Client: The target is a winged helix-turn-helix domain-containing protein from Gilvibacter.

Target sequence: MSLEIKSRIWIEKDGQTLLGHGRVQLLAAIEATGSLSAAAKSISLSYKKAWRLLDEMNTTAATPLVVTSVGGKDGGGAQLTEAGTQIVASFNHIRSECDKLLDQLSKQLPPA

Starting nanobody: QVQLVESGGGLAQAGGSLRLSCAASGRISSNYVMAWFRQPPGKEREFVAAGRPSDGFTYYADSVKGRFTISRDNAKNTVYLQMNSLKPEDTAVYYCAAGRGGRWRDREAYDYWGQGTQVTVSS

In silico complex, binder last:
């Protein structure tokens, strides 16, 4: 099969972008590292842009998706809330289901 | 119940390659983080690499970044660690782990652990 259907999916709330591929990657990186700075570095994103995306998500969501903390073992940082963990899981599940459907439909494309 | 079984360890020369496998028995959610840790002789267990199947995000210890690659085969319920450009300091028992969350570098983030597989790299 040489042809593949591609798509880009994002979630909006009240006309504002809540989540898309890039924001999900930032949330995963925050979870993995426990730090906004380390998360931004891990996905090659400036700290300023990472902070802006975090602020936009938290403002748009009904409850914050990320909280920041100060201090603690190995320093302070950022972590996902329960809401943040749930929306990442939901987005990833939906993305997977869409990908499966698009893979199936790609097989129906005529040779080009 | 989930059991993790590592394989693929052994003896390698410096500069060589090995691929470790970790087969999971039982159901592990695609939202679980799958990780590799290692314990060098006389040292504490340290983080090597981790990934989460559901989003494909991967994260590596600085000491292995660029040399090791974590990957998985969902059909076989197996995670791999491709180890290239091996160095004598990579000698360790390598452990597979799986867990629901927390900081991926922290051992406390993982609920399930394998028994380990020995990797020895000679100069």
């Amino acid at each position: 099969m040489s042809l593949e259907i591609k798509s880009r999916i994002w979630i909006e709330k009240d006309g504002q972008t809540l989540l898309g591929h890039g924001r999900v990657q930032l949330l995963a990186a925050i979870e993995a590292t426990g730090s906004l700075s380390a998360a931004a570095k891990s996905i090659s994103l400036s700290y300023k842009k990472a902070w802006r995306l975090l602020d936009e998500m938290n403002t748009t969501a009904a409850t914050p998706l990320v909280v920041t903390s100060v201090g603690g073992k190995d320093g302070g940082g950022a972590q996902l809330t329960e809401a943040g963990t749930q929306i990442v899981a939901s987005f990833n599940h939906i993305r997977s289901e869409c990908d499966k459907l698009l893979d199936q439909l790609s097989k129906q494309l005529p040779p080009a | 119940q989930v059991q993790l079984v590592e394989s693929g360890g052994g003896l390698a020369q410096a500069g060589g390659s090995l691929r470790l496998s970790c087969a999971a028995s039982g159901r592990i959610s695609s939202n679980y983080v799958m990780a590799w840790f290692r314990q060098p002789p006389g040292k504490e267990r340290e983080f090597v690499a981790a990934g989460r199947p559901s989003d494909g995000f991967t994260y590596y210890a600085d000491s292995v970044k660029g040399r090791f690659t974590i990957s998985r085969d969902n059909a076989k319920n197996t995670v791999y660690l491709q180890m290239n450009s091996l160095k004598p300091e990579d000698t360790a028992v390598y452990y597979c782990a799986a867990g629901r969350g927390g900081r991926w570098r922290d051992r406390e983030a993982y609920d399930y652990w394998g028994q380990g597989t020995q990797v020895t790299v000679s100069s």

Consultant: Every structure and every effect on binding here is a computational prediction, not a measurement.

Client: Numbering straight along each chain, is the nanobody swap p.Gly101Asp a gain or a loss for binding?

Consultant: Seemingly a large loss. Gly101, in CDR3, only grazes the target's Glu31, and with aspartate the complex has no reliable pose. Like charges may repel, or the loop may need glycine's flexibility.

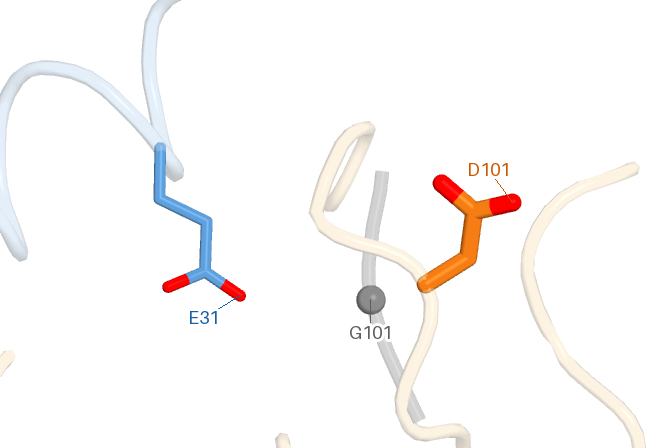
Here p.Gly101Asp is laid onto the parent's pose near Glu31, with the old side chain gray, the new one orange and target residues blue. Each close-up shows one of several predicted models, with close polar atoms joined by dashes; only those that persist from model to model count as bonds in the text.

Client: How does p.Ser54Asp with p.Gly102Gln look?

Consultant: Very promising: predicted binding improves greatly. In CDR3, Gly102 only brushes the target's Glu31, whereas glutamine packs against Glu31, Gln79 and Leu80 and hydrogen-bonds to the Leu80 backbone. In CDR2, Ser54 rests on the target's Asn92, while aspartate finds no lasting contact.

Nearby, the binder's Asp55 gains packing on Asn92 and its Arg103 a backbone hydrogen bond with Glu31, though its Phe57 leaves Ala32. The contacts suggest glutamine matters more, but this round cannot separate the swaps. Both enter the parent sequence.

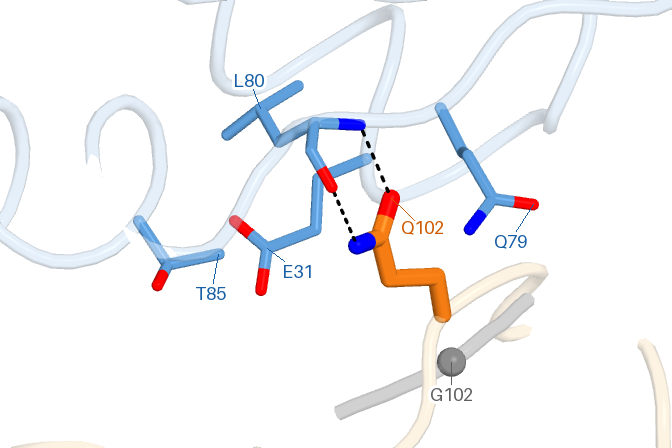
The p.Gly102Gln swap is shown with target residues Glu31, Gln79, Leu80 and Thr85.

Client: Would p.Gly56Leu be considered affinity-maturing?

Consultant: No, it sharply erodes predicted affinity. Gly56, in CDR2, has no consistent target contact, and leucine leaves the placement uncertain. The contacts offer no explanation.

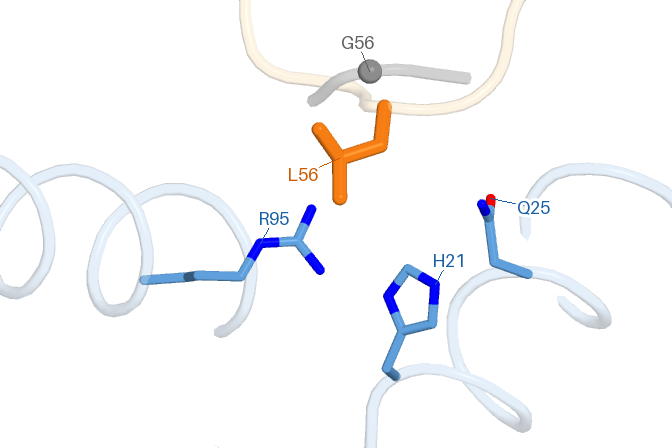
The p.Gly56Leu swap is overlaid on the parent's pose near target residues His21, Gln25 and Arg95.

Client: Is p.Arg103Tyr a gain or a loss, in your view?

Consultant: A heavy predicted loss. Arg103, in CDR3, bonds backbone to backbone with the target's Glu31 and forms a salt bridge with Asp74. Tyrosine cannot supply that positive charge, which may contribute, and no dependable pose emerges.

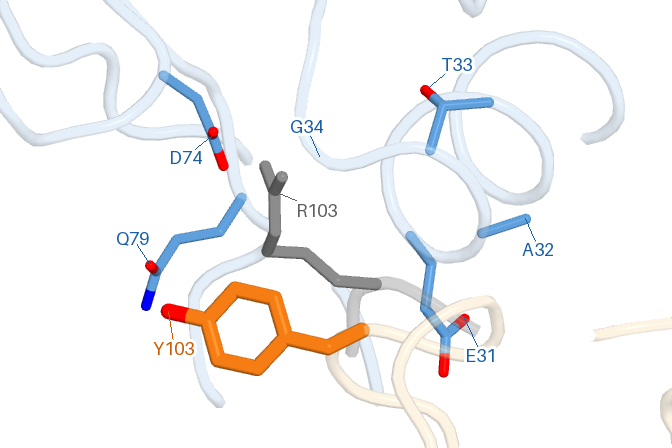
The p.Arg103Tyr swap is laid onto the parent's pose near target residues Glu31, Gly34 and Asp74.

Client: How does p.Val33Pro plus p.Phe57Asn look?

Consultant: Poor; modelled binding deteriorates badly. Val33, in CDR1, hardly reaches the target's Glu31, while Phe57, in CDR2, covers Ala28, Ala29 and Ile43. The variant has no settled pose. Small, polar asparagine seems ill suited to that hydrophobic patch, but proline could also distort the binder's backbone.

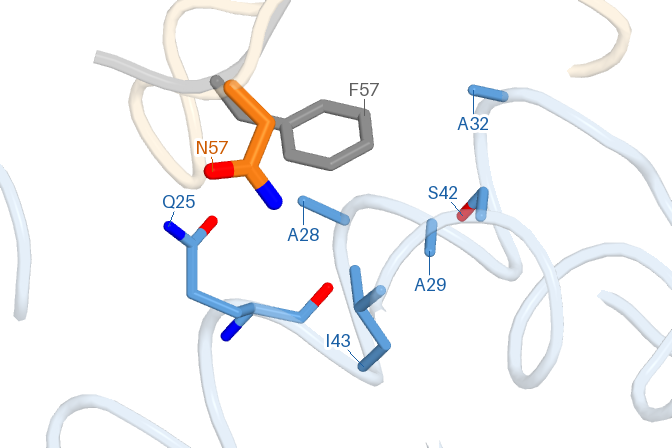
The p.Phe57Asn swap is overlaid on the parent's pose near target residues Ala28, Ala29 and Ile43.

Client: Would p.Asp55Ser count as maturing affinity?

Consultant: Yes, predicted affinity rises. Asp55, in CDR2, packs against and hydrogen-bonds to the target's Asn92. Serine scarcely touches it, but the binder's Arg52 gains packing on Glu31. Perhaps a smaller, uncharged neighbor for Asp54 lets the loop sit better. Ser55 joins the parent sequence.

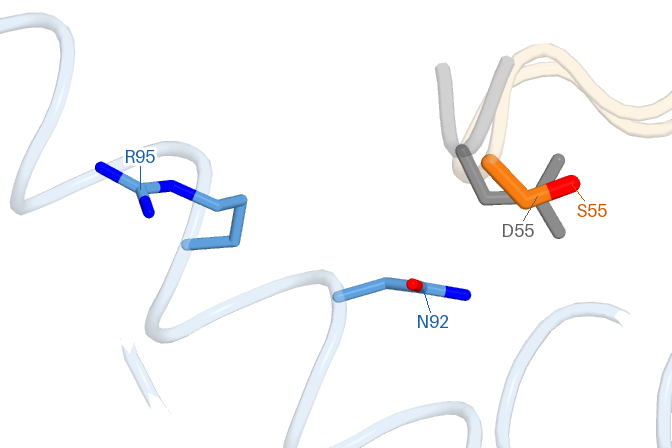
The p.Asp55Ser swap is shown with target residues Asn92 and Arg95.

Client: Gain or loss for p.Arg103Asn?

Consultant: Seemingly a major loss, with no trustworthy pose. In this parent, Arg103 keeps its backbone bond with the target's Glu31 but lacks the Asp74 salt bridge. Asparagine could in principle make the same backbone bond, so the contacts leave this unexplained.

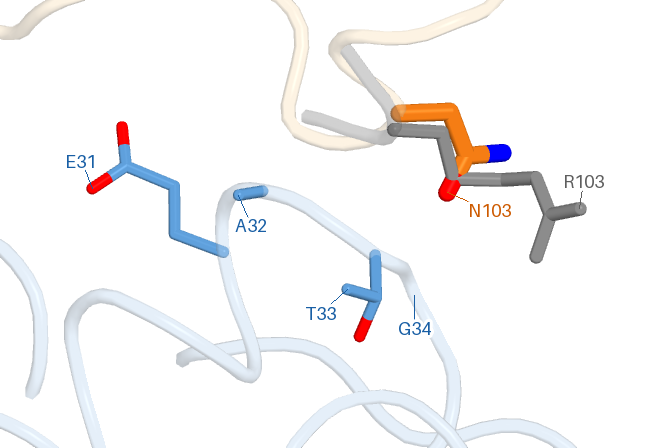
The p.Arg103Asn swap is laid onto the parent's pose beside target residues Glu31 through Gly34.

Client: How does binding look with p.Asp54Ser and p.Trp104Leu?

Consultant: Much weaker, by prediction. Asp54 now leans on the target's Asn92. Trp104, in CDR3, packs against Glu31 and Ala32 and bonds backbone to backbone with Ala32. The variant cannot be placed reliably. Leucine may cover too little of this helix, though either swap could be responsible.

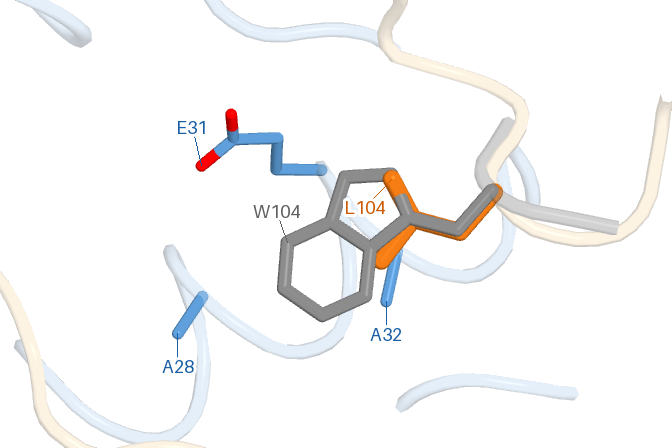
The p.Trp104Leu swap is overlaid on the parent's pose near target residues Ala28, Glu31 and Ala32.

Client: Would p.Gly101Ser mature affinity?

Consultant: No, computed affinity falls steeply. Glycine's glancing contact with the target's Glu31 gives way to an uncertain pose. Serine is small and neutral, so charge alone cannot explain this position. The loop may need a backbone shape that glycine adopts most easily.

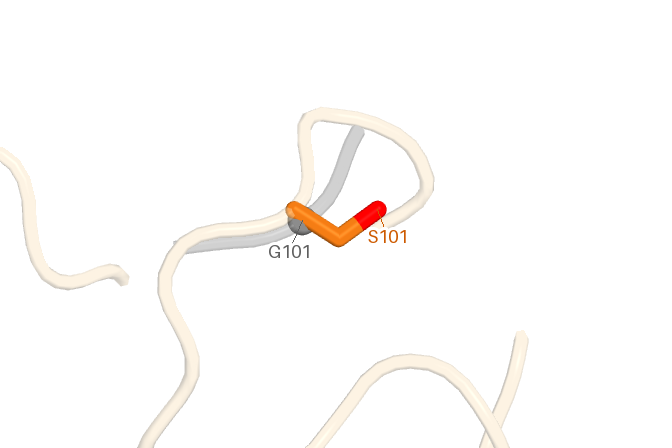
The p.Gly101Ser swap is laid onto the parent's pose, with no target residue close enough to draw.

Client: Is p.Trp104Thr a gain or a loss?

Consultant: A large predicted loss. With threonine replacing the ring that lies against the target's Glu31 and Ala32, no convincing pose forms. This swap comes alone, so tryptophan itself matters, probably because its broad face steadies the backbone pairing with Ala32.

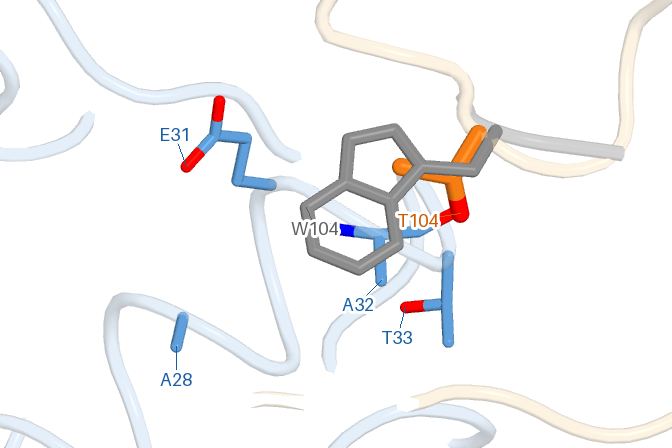
The p.Trp104Thr swap is overlaid on the parent's pose near target residues Ala28, Glu31, Ala32 and Thr33.

Client: How does p.Gly101Pro look?

Consultant: Poor; predicted binding drops a long way. Proline loses glycine's light touch on the target's Glu31. The binder's Arg103 gains packing on Thr33, but Arg52 stops packing on Glu31, and Gln102 on Glu31 and Gln79. That suggests Gly101 serves mainly to let other residues sit well.

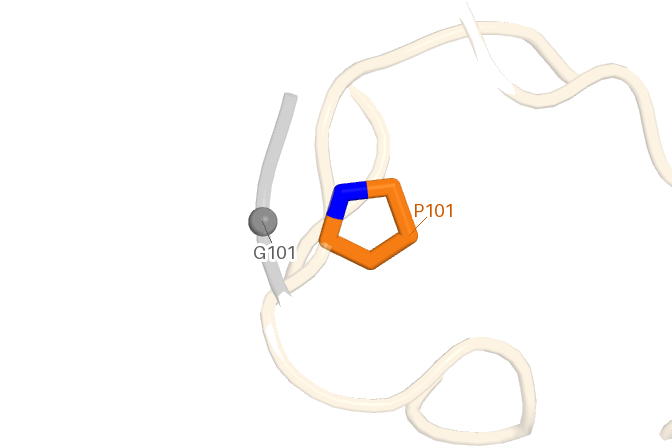
The p.Gly101Pro swap is shown with no target residue near enough to draw.

Client: Would p.Phe57Tyr with p.Gln102Tyr be affinity-maturing?

Consultant: No, the pair severely erodes modelled affinity and leaves no clear pose. At 57, tyrosine brings a hydroxyl to the target's hydrophobic Ala28, Ala29 and Ile43. At 102, a rigid ring replaces the slender amide that reaches the target's Leu80 backbone. Either could be the problem.

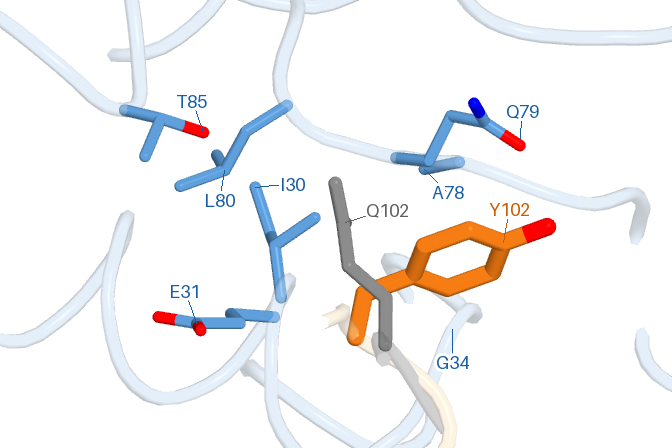
The p.Gln102Tyr swap is laid onto the parent's pose near target residues Glu31, Gln79 and Leu80.

Client: Is p.Arg103Tyr a gain or a loss now that the parent has Ser55?

Consultant: Seemingly a large loss again, without a dependable pose. Here arginine has its backbone bond to the target's Glu31 and no Asp74 salt bridge, so that bridge cannot be the whole story. Its long, flexible side chain may help position CDR3.

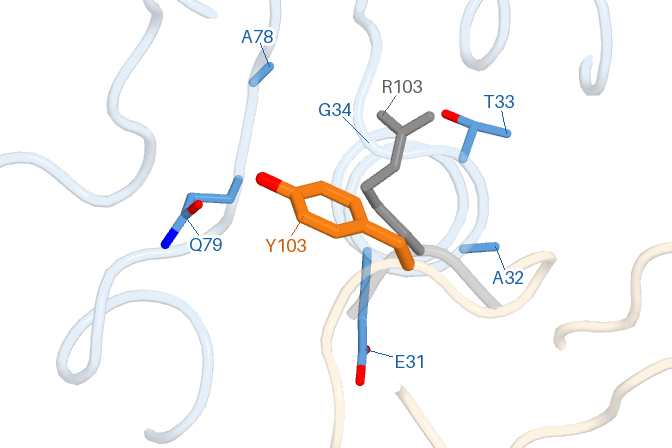
The p.Arg103Tyr swap is overlaid on the parent's pose near target residues Glu31 through Gly34 and Gln79.

Client: How does p.Gln102Gly look?

Consultant: Poor; expected binding deteriorates sharply. Glycine merely skims the target's Glu31, giving up glutamine's packing on Glu31, Gln79 and Leu80 and its bond to the Leu80 backbone. The binder's Arg52 loses packing on Glu31, and Arg103 loses its backbone bond there while gaining contact with Thr33. This reversal isolates Gln102 and supports its role as an anchor.

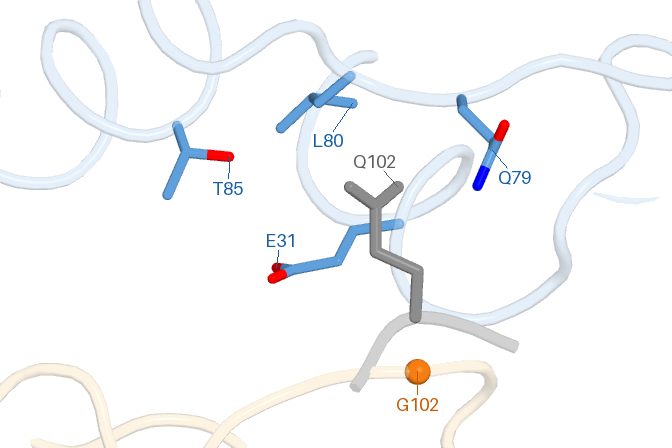
The p.Gln102Gly swap is shown with target residues Glu31, Gln79, Leu80 and Thr85.

Client: Would p.Gly56Leu mature affinity in the current parent?

Consultant: Yes, this time predicted affinity improves. Where glycine has no lasting contact, leucine packs against the target's Arg95, whose long hydrocarbon stem can suit a hydrophobic partner. The binder's Asp54 also gains packing on Ser96. The only difference from the earlier attempt is serine instead of aspartate at 55, so leucine's value appears to depend on its neighbor. Leu56 enters the parent sequence.

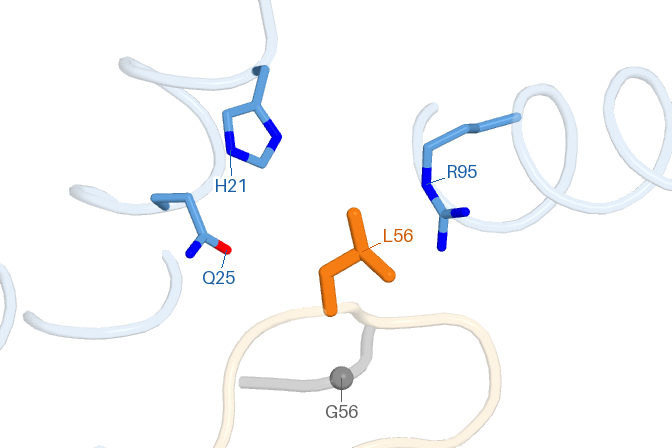
The p.Gly56Leu swap is shown with target residues His21, Gln25 and Arg95.

Client: Gain or loss for p.Phe57Met together with p.Gln102Met?

Consultant: A steep computed loss, with the placement unresolved. Phe57 now packs on the target's Gln25, Ala28, Ala29, Ala32 and Ile43, and its backbone bonds to Gln25. Methionine is hydrophobic but lacks that flat ring, and at 102 it lacks an amide to offer the target's Leu80 backbone. The two effects cannot be separated.

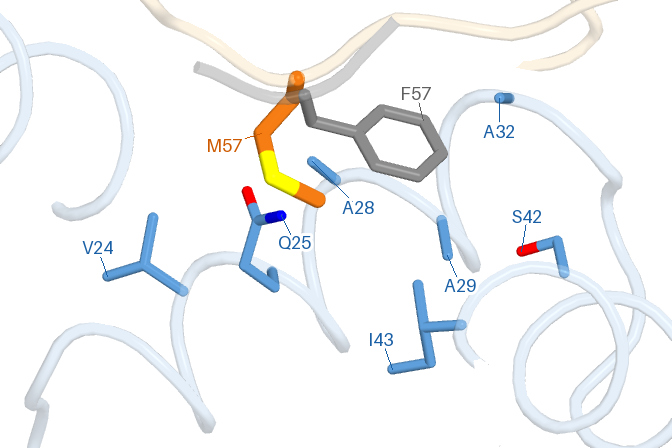
The p.Phe57Met swap is laid onto the parent's pose near target residues Gln25, Ala28, Ala29, Ala32 and Ile43.

Client: How does p.Asp54Tyr look?

Consultant: Promising: modelled binding improves. In this parent, Asp54 packs on the target's Asn92 and Ser96, hydrogen-bonds to Ser96 and bonds through its backbone to Arg95. Tyrosine gives up those bonds but keeps the packing and extends it to His93. Broader coverage of this helix seems to outweigh exposed hydrogen bonds. Tyr54 is carried forward.

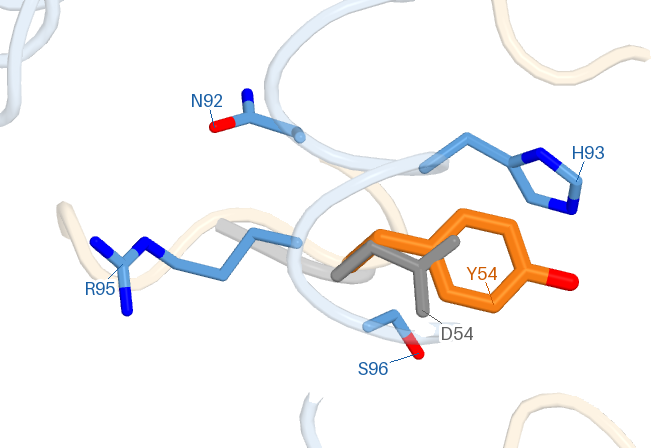
The p.Asp54Tyr swap is shown with target residues Asn92, His93, Arg95 and Ser96.

Client: Would p.Ser55Glu be affinity-maturing?

Consultant: No, it greatly erodes predicted affinity. Serine just brushes the target's Asn92, and glutamate only brushes Ala28 and Asn92. The pose shifts, costing the binder's Arg52 its packing on Glu31 and Phe57 its packing on Ala32. Since serine also beats aspartate, this spot seems to prefer a small, neutral side chain.

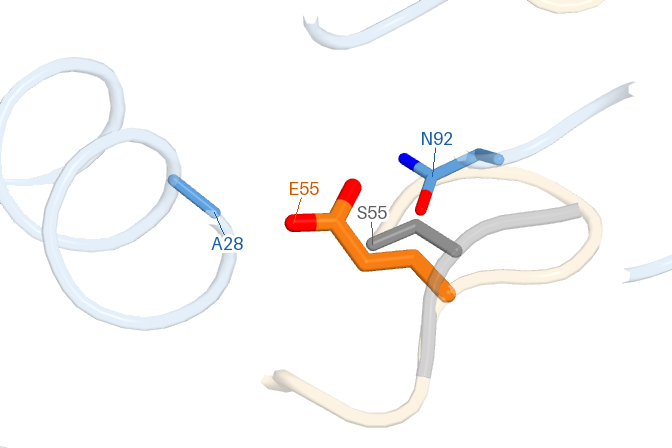
The p.Ser55Glu swap is shown with target residues Ala28 and Asn92.

Client: Is p.Trp104Met a gain or a loss?

Consultant: Seemingly a big loss, with no reliable pose. Tryptophan's packing on the target's Glu31 and Ala32 evidently takes more than hydrophobicity. As with threonine, the missing broad, rigid ring is a plausible cause.

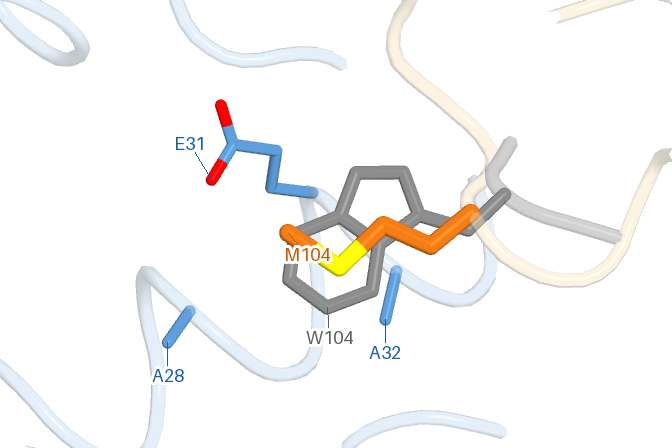
The p.Trp104Met swap is overlaid on the parent's pose near target residues Ala28, Glu31 and Ala32.

Client: Which design comes out best overall?

Consultant: The one carrying p.Ser54Tyr, p.Asp55Ser, p.Gly56Leu and p.Gly102Gln. It is predicted to bind far better than the start, with a confidently modelled interface.

Final sequence: QVQLVESGGGLAQAGGSLRLSCAASGRISSNYVMAWFRQPPGKEREFVAAGRPYSLFTYYADSVKGRFTISRDNAKNTVYLQMNSLKPEDTAVYYCAAGRGQRWRDREAYDYWGQGTQVTVSS

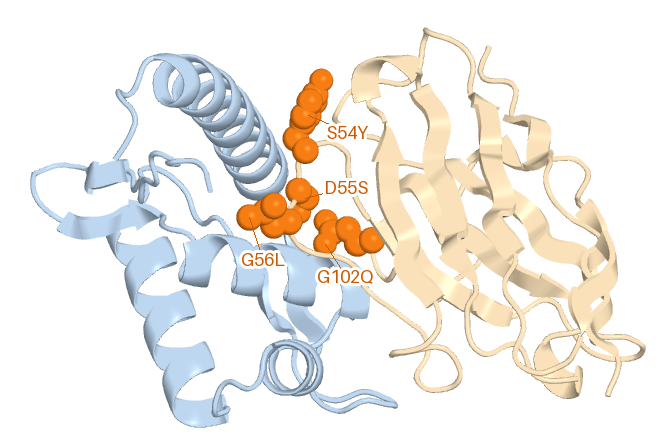
The whole final complex shows the target in pale blue and the binder in pale orange, with side chains that differ from the start as orange spheres.

Client: What does this target want from a binder?

Consultant: The predictions favor a CDR3 fitted around the target's Glu31 and Ala32: flexible Gly101, the Gln102 amide reaching the Leu80 backbone, Arg103 bonding to the Glu31 and Gly34 backbones, and the broad Trp104 ring.

In CDR2 they favor aromatic Tyr54 across the target's Asn92, His93 and Ser96, small neutral Ser55, and hydrophobic Leu56 against Arg95. Phe57 covers the patch around Ala28, Ala29 and Ile43, though it is never swapped alone. Arg52 forms a salt bridge with the target's Glu31, and Tyr59 rests on Ala32 and Thr33, but neither is varied.

In the binder, the predictions argue against replacing Gly101, Gln102, Arg103 or Trp104, against acidic side chains at 55, and against Leu56 while Asp55 remains beside it.